The target is a DUF924-domain-containing protein from Opisthokonta, possibly a single domain of it: MSSSAGKSYTQILDFWFSPKSSPDYLQQKPFWYGGPADDAYVRKNLEPSYIDAKNGRLDGWMDLANGEGALALILLLDQVPRNIFRGSPDAYATDARAVAVARHAVEKGWDRDLPGIQRRYLYSPFNHSESLQDQEMSVRLFTELGDPYHLRWARDFHDQIKRDGRFTHRDGILGRR

The starting design is a 67-residue minibinder: IFEDLVEEFSPKEKKLYKKFQKKLKKFVKKMYKKSGGKDKGVEAVVVERSPFMLDKFFFNIEQKRKQ

The predicted pose of the binder on its target:
Amino acid sequence: MSSSAGKSYTQILDFWFSPKSSPDYLQQKPFWYGGPADDAYVRKNLEPSYIDAKNGRLDGWMDLANGEGALALILLLDQVPRNIFRGSPDAYATDARAVAVARHAVEKGWDRDLPGIQRRYLYSPFNHSESLQDQEMSVRLFTELGDPYHLRWARDFHDQIKRDGRFTHRDGILGRR
Amino acid sequence: IFEDLVEEFSPKEKKLYKKFQKKLKKFVKKMYKKSGGKDKGVEAVVVERSPFMLDKFFFNIEQKRKQ
């Protein structure tokens, strides 16, 4: 079985957001908050898919289904490592690639037709980036999204990068101090 | 980053916010104490969990306001 034999991009989206037919579709999920049992649940179900994504085997998802493939890939490259590698540099290892996928999807306009909560996840790579240019993109996209609460976080992250050039709270984990 | 929202809190809500801040400080102290001085990953975990804890706190405030 090849590395792509795990989950399809649709199965990734169904796991994270529930199927479109489900009554809890797009509703908040307990595992989004990242308690230890929730992180183990995410690891059990998604670590093989993360490994495929990390190794480039799912890069073809970037152009699938008018942005749904890109969103699934972003979840694997940006969000899943944060759930399953807390306290490790591995949590950030694929952040730059997640930004590239997100930028591609935004350039194609594929974000515009997604539900707001999915757009929030699509844009998260920008606010996780230590690039000021990416942080400026994040503030713009979260402004356009119309989610005032998450825009406050996006502005705070932008201000940290503008001020410090990096997220200093990561210095210990990344060996930068 | 939510100072303007906190300034608009009622006295009861400000009391809840102070209680939340104490809970957060206790969480931070526990994480560093359990690390035994090995804290290279602890700061990132503590800081990156703060948005989640604040999101839950503000969600609870909004639910109470609707009651």

The site is largely helical. The binder's N-terminal loop and first helix meet target Tyr149, Arg152, Trp153 and Asp156, while its third helix runs from His169 and Tyr92 past Tyr33 to Tyr149. All structures and effects on binding here are computed predictions, not measurements.

Each variant is compared with the parent sequence, the best design so far. Replaced residues belong to the binder, and their partners to the target.

Problem: Val47, in the third helix, touches His169. How does Val47Leu fare?

Solution: The calculation disfavors it, and the complex cannot be modelled reliably. Leucine's longer reach may fit poorly beside His169.

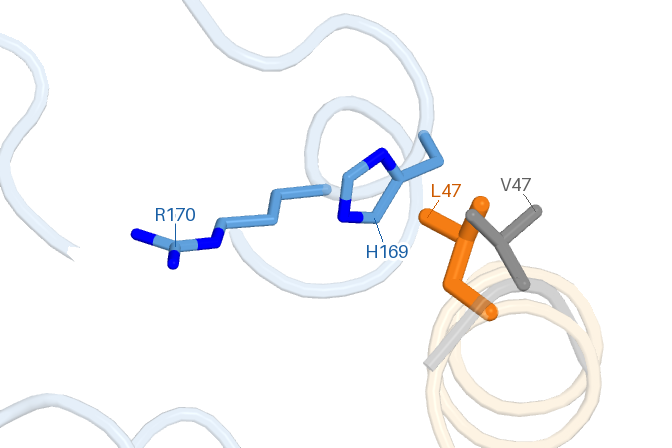
Val47Leu is overlaid on the parent's pose near His169 and Arg170, with the old side chain gray, the new one orange and target residues blue. In every panel, a dashed line is a polar contact in that particular model; a bond that most other predictions lack is treated as absent in the text.

Problem: Phe2, in the N-terminal loop, contacts Tyr149, Arg152 and Trp153, and Phe52, in the third helix, contacts Tyr33. What follows from Phe2Met with Phe52Met?

Solution: The pair is disfavored, with no dependable placement. Losing either aromatic ring could be responsible.

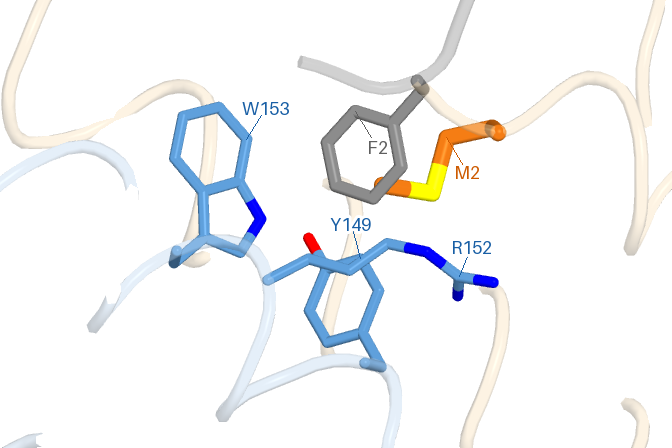
Phe2Met is shown with Tyr149, Arg152 and Trp153.

Problem: Ile1 touches Arg152, Trp153 and Asp156 and makes a backbone hydrogen bond with Arg152. Phe52 rests against Tyr33. How do Ile1Met and Phe52Asp fare together?

Solution: The calculation favors this variant, which becomes the parent sequence. Met1 keeps isoleucine's contacts. Asp52 still touches Tyr33 and adds a salt bridge to Arg86, which binder Val45 no longer touches. That charge pairing may explain the gain, though neither replacement is tested alone.

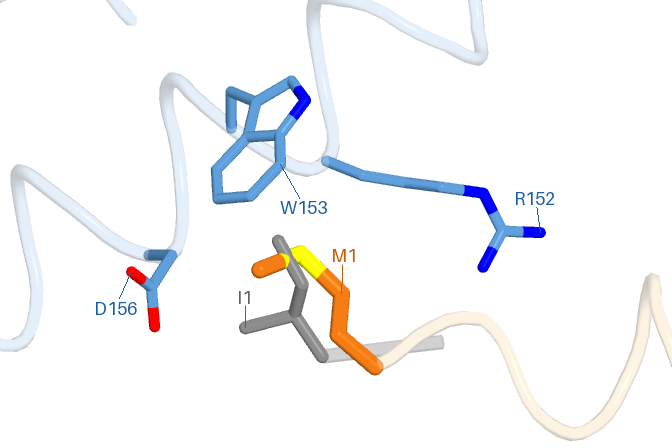
Ile1Met is shown with Arg152, Trp153 and Asp156.

Problem: Glu43 and Val47, in the third helix, both touch His169. What do Glu43Asp and Val47Ile do?

Solution: They are strongly disfavored, and the binder's position becomes uncertain. A shorter acid and a larger hydrophobe sound conservative, but the fit around His169 may be exacting.

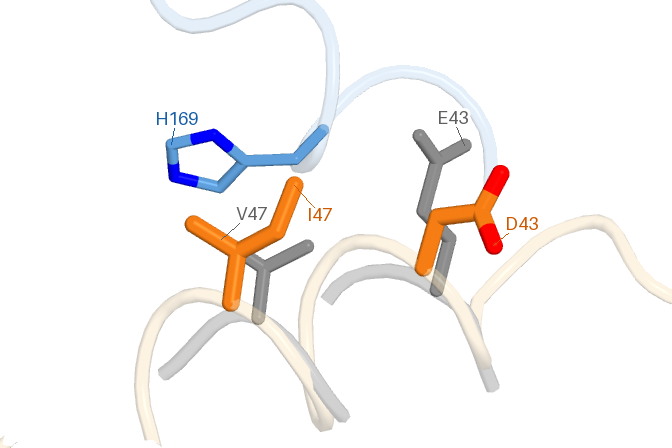
Val47Ile and Glu43Asp are shown with His169.

Problem: Further along that helix, Leu54 contacts Trp153 and Phe58 contacts Tyr149. What about Leu54Gly with Phe58Val?

Solution: The calculation strongly disfavors the pair and settles on no trustworthy arrangement. Both replacements remove surface that covered aromatic rings, and glycine may also weaken the helix.

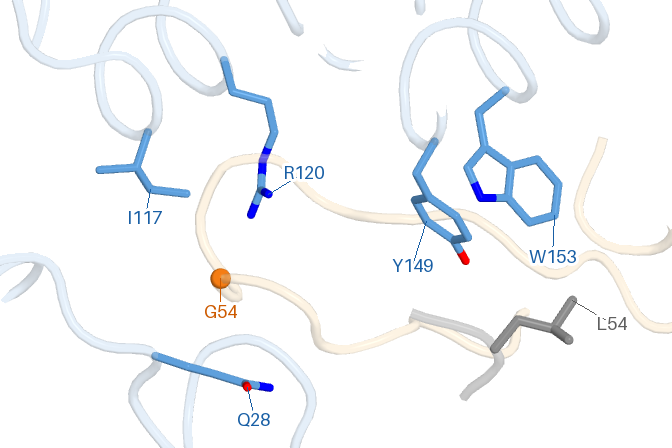
Leu54Gly is overlaid on the parent's pose near Arg120, Tyr149 and Trp153.

Problem: Phe2 contacts Tyr149, Arg152 and Trp153. Asp55, in the third helix, touches Tyr33 and hydrogen-bonds to Tyr149 and Trp153. How does Phe2Met with Asp55Glu compare?

Solution: It is disfavored. Met2 keeps the same partners, while Glu55 hydrogen-bonds to Tyr33 and His150 and pairs with Arg120, retaining only the backbone hydrogen bond among its bonds to Tyr149 and Trp153. The Met1 hydrogen bond and Asp52 salt bridge disappear, so the new contacts may come at the expense of fit elsewhere.

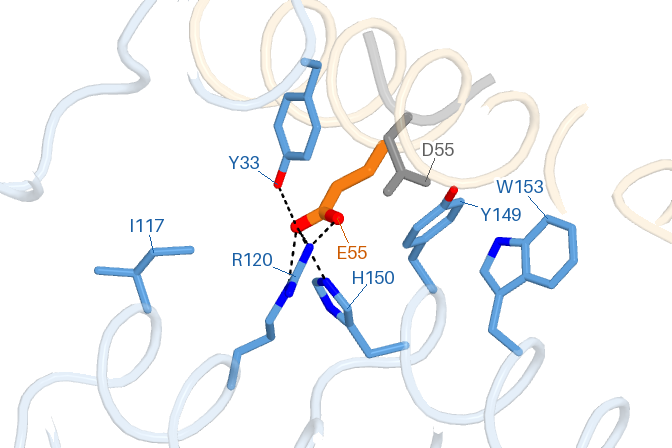
Asp55Glu is shown with Tyr33, Arg120, Tyr149, His150 and Trp153.

Problem: What does Phe2Val do, at the position touching Tyr149, Arg152 and Trp153?

Solution: The calculation strongly disfavors it, leaving the binding mode unresolved. Valine is probably too small to span these partners, and lacks a ring to lay against them.

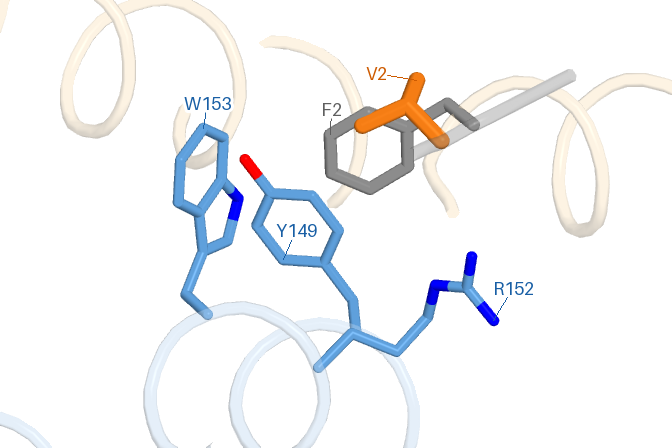
Phe2Val is shown with Tyr149, Arg152 and Trp153.

Problem: Met1 touches Arg152, Trp153 and Asp156, and Asp55 hydrogen-bonds to Tyr149 and Trp153. How do Met1Gln and Asp55Leu fare?

Solution: They are strongly disfavored, with no reliable complex. Leucine cannot make side-chain hydrogen bonds, and glutamine makes position 1 more polar. Either could matter.

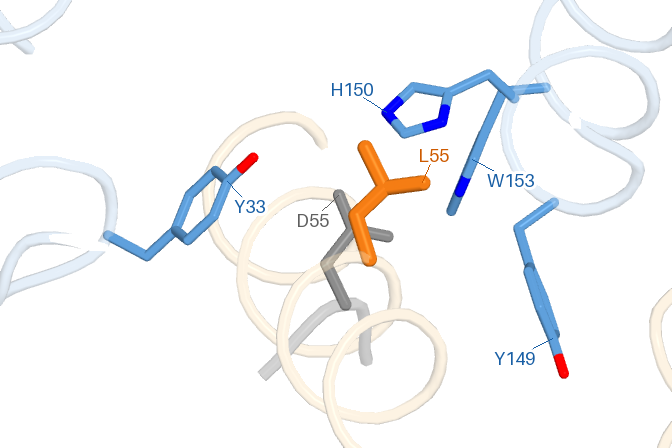
Asp55Leu is shown with Tyr33, Tyr149, His150 and Trp153.

Problem: Glu48, in the third helix, hydrogen-bonds to Tyr92 and His169 and forms a salt bridge with Arg170. What is the effect of Glu48Arg?

Solution: The calculation strongly disfavors it and cannot place the binder with confidence. Reversing the charge probably breaks the hydrogen bonds and brings repulsion from nearby target arginines.

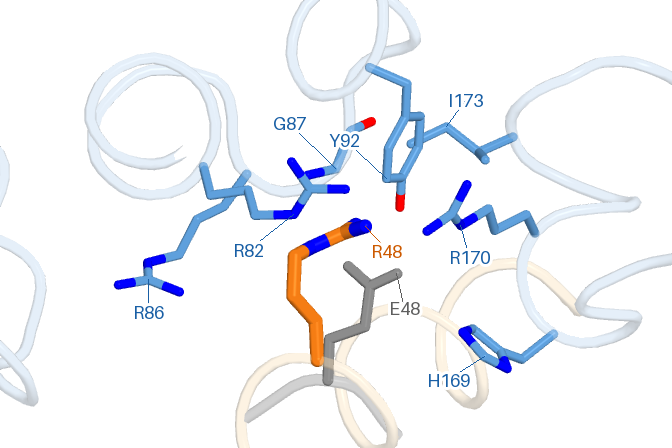
Glu48Arg is overlaid on the parent's pose near Arg86, Tyr92, His169 and Arg170.

Problem: Leu54 lies against Trp153. How does Leu54Tyr compare?

Solution: It is favored and joins the parent sequence. Tyr54 keeps the Trp153 contact, binder Val45 touches Arg86 again, and Asp55 loses its hydrogen bond to Trp153. A broad aromatic ring plausibly covers the tryptophan better than leucine does.

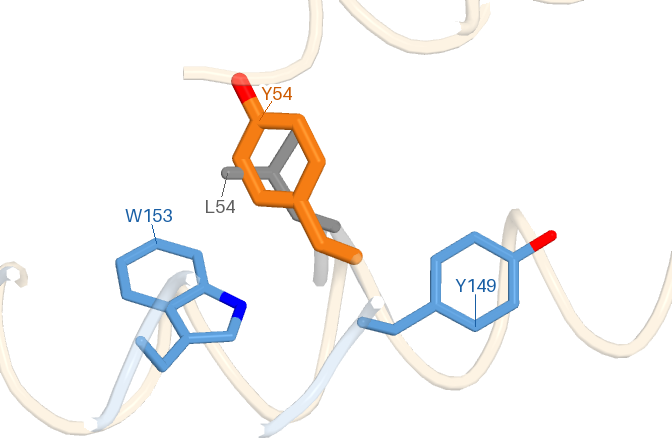
Leu54Tyr is shown with Tyr149 and Trp153.

Problem: Glu62, late in the third helix, hydrogen-bonds to Tyr149. What happens with Glu62Phe?

Solution: The calculation is essentially indifferent, so the parent sequence stays. Phe62 finds no lasting partner, suggesting that the hydrogen bond contributes little.

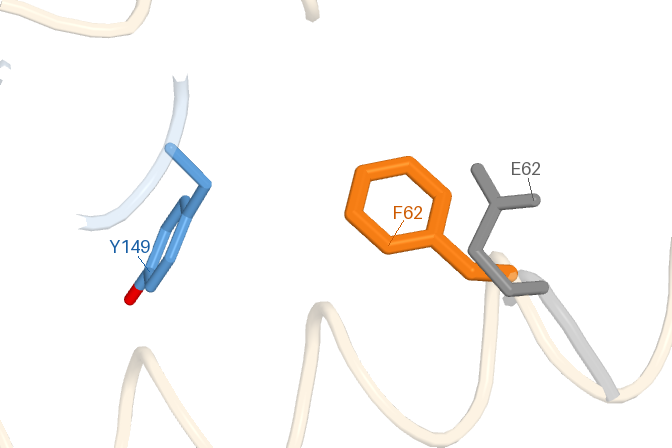
Glu62Phe is shown with Tyr149.

Problem: Phe58 and Glu62 both meet Tyr149. What about Phe58Leu with Glu62Gly?

Solution: This variant is strongly disfavored. Leu58 still touches Tyr149, as Tyr54 now does, but Gly62 has no stable partner and binder Leu5 leaves Arg152. Since the hydrogen bond from position 62 seems dispensable, the lost ring is a likely cause, although glycine could also loosen the helix.

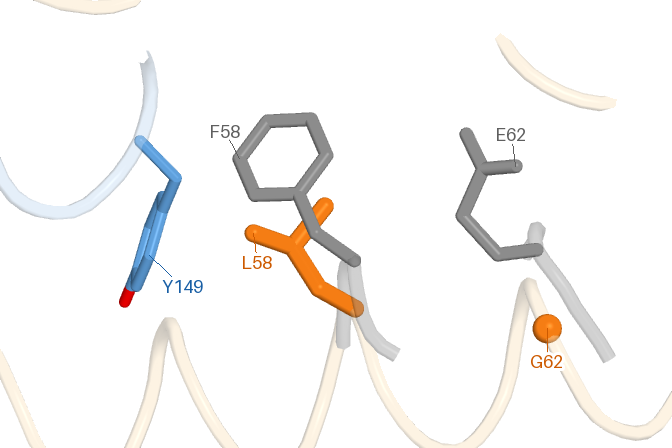
Phe58Leu and Glu62Gly are shown with Tyr149.

Problem: Lys14, in the second helix, makes no lasting target contact. Asp55 now hydrogen-bonds to Tyr33, touches His150 and pairs with Arg120. How do Lys14Leu and Asp55Asn fare?

Solution: The pair is neither favored nor disfavored, and is not kept. Leu14 stays off the interface, while Asn55 hydrogen-bonds to His150 and Trp153. Those bonds may offset the lost salt bridge, implying that a charge is optional here.

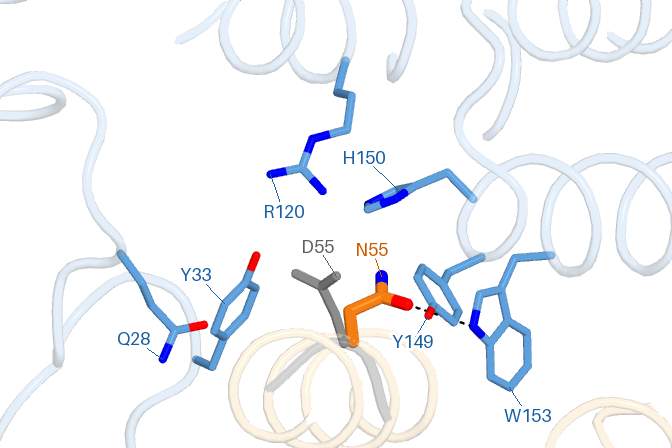
Asp55Asn is shown with Tyr33, Arg120, His150 and Trp153.

Problem: Phe58 rests on Tyr149. What does Phe58Arg do?

Solution: The calculation strongly disfavors it. Arg58 still reaches Tyr149, but binder Phe2 loses Arg152 and Trp153, and Asp55 no longer lies against Tyr33. The phenyl ring may help seat the whole neighboring interface.

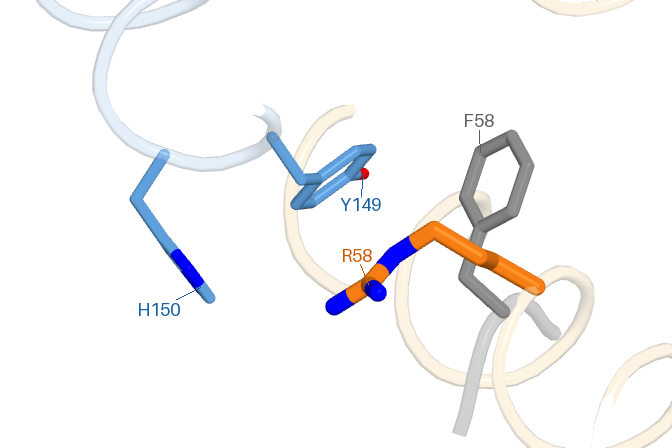
Phe58Arg is shown with Tyr149 and His150.

Problem: Ala44, in the third helix, touches His169 and Ile173 and shares a backbone hydrogen bond with His169. Glu62 hydrogen-bonds to Tyr149. How do Ala44Arg and Glu62Trp fare?

Solution: They are strongly disfavored, and no credible docked structure emerges. Position 62 tolerates phenylalanine, so crowding by arginine at the close backbone contact is the likelier, though unproven, cause.

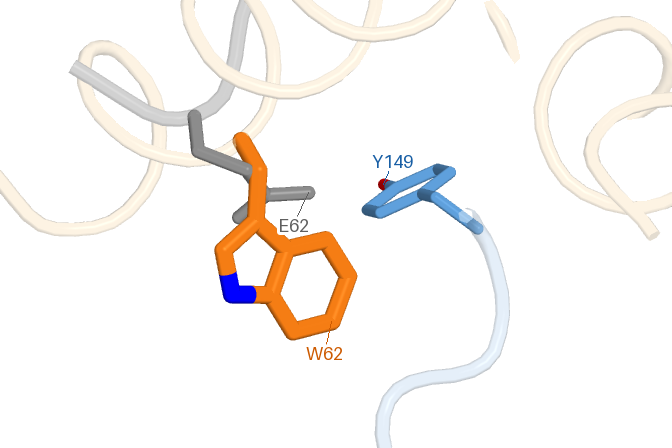
Glu62Trp is overlaid on the parent's pose beside Tyr149.

Problem: Met31, in the second helix, has no stable target partner, and Pro51, in the third, touches Trp153. What follows from Met31Asn with Pro51Arg?

Solution: The calculation strongly favors this variant, and it becomes the parent sequence. Asn31 remains off the interface, while Arg51 contacts both Trp153 and Phe157. Binder Leu5 gains Pro148, Arg49 pairs with Asp39, and Tyr54 gains a backbone hydrogen bond with Tyr149, though Glu48 loses its salt bridge to Arg170. Arginine's reach across aromatic rings and the removal of a helical proline may both help, but a contribution from Asn31 cannot be excluded.

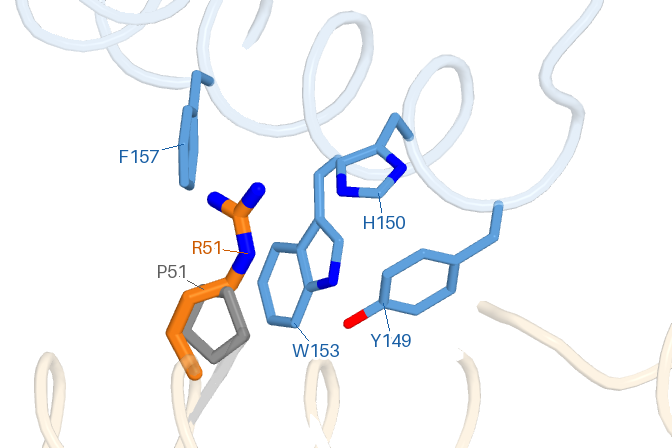
Pro51Arg is shown with Tyr149, Trp153 and Phe157.

Problem: Lys33, in the second helix, and Lys38, in the following loop, make no lasting target contact. What do Lys33Gly and Lys38Ser do?

Solution: The calculation sees little difference, and the parent sequence stands. Neither new residue engages the target, which probably explains the tolerance.

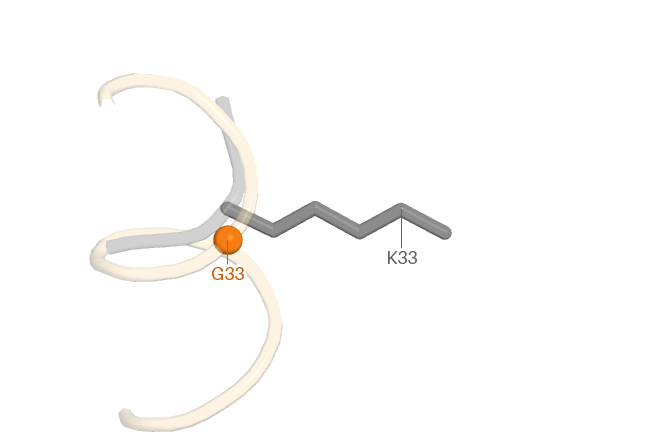
Lys33Gly is shown, with no target residue close enough to draw.

The best design carries Ile1Met, Met31Asn, Pro51Arg, Phe52Asp and Leu54Tyr. It is strongly favored over the start, and its interface is predicted with confidence: MFEDLVEEFSPKEKKLYKKFQKKLKKFVKKNYKKSGGKDKGVEAVVVERSRDMYDKFFFNIEQKRKQ

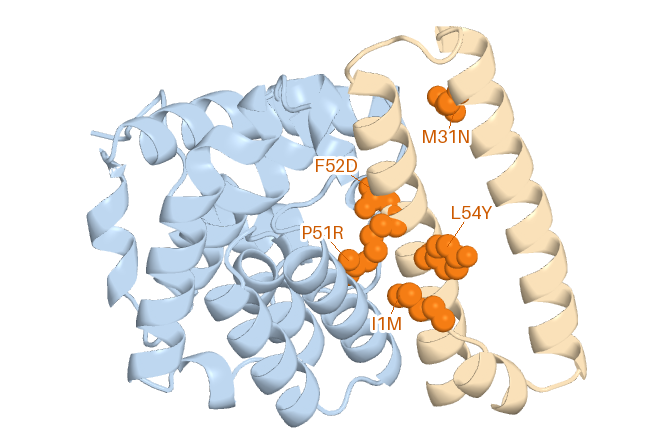
The final complex is shown with the target pale blue, the binder pale orange and side chains that differ from the start as orange spheres.

Against target Tyr149, Arg152 and Trp153, the predictions favor aromatic binder side chains: phenylalanine at 2 and 58, and tyrosine at 54. The favored combinations also place methionine at 1, arginine at 51 against Trp153 and Phe157, and aspartate at 52 beside Arg86. Position 55 appears to suit a short polar residue, aspartate or asparagine. Around target His169 and Tyr92, the predictions favor keeping binder Glu43, Ala44, Val47 and Glu48.

They argue against replacing the phenylalanines at 2 or 58 with nonaromatic residues, adding bulk near His169, or putting positive charge at 48. Binder positions 14, 33, 38 and 62 appear more forgiving.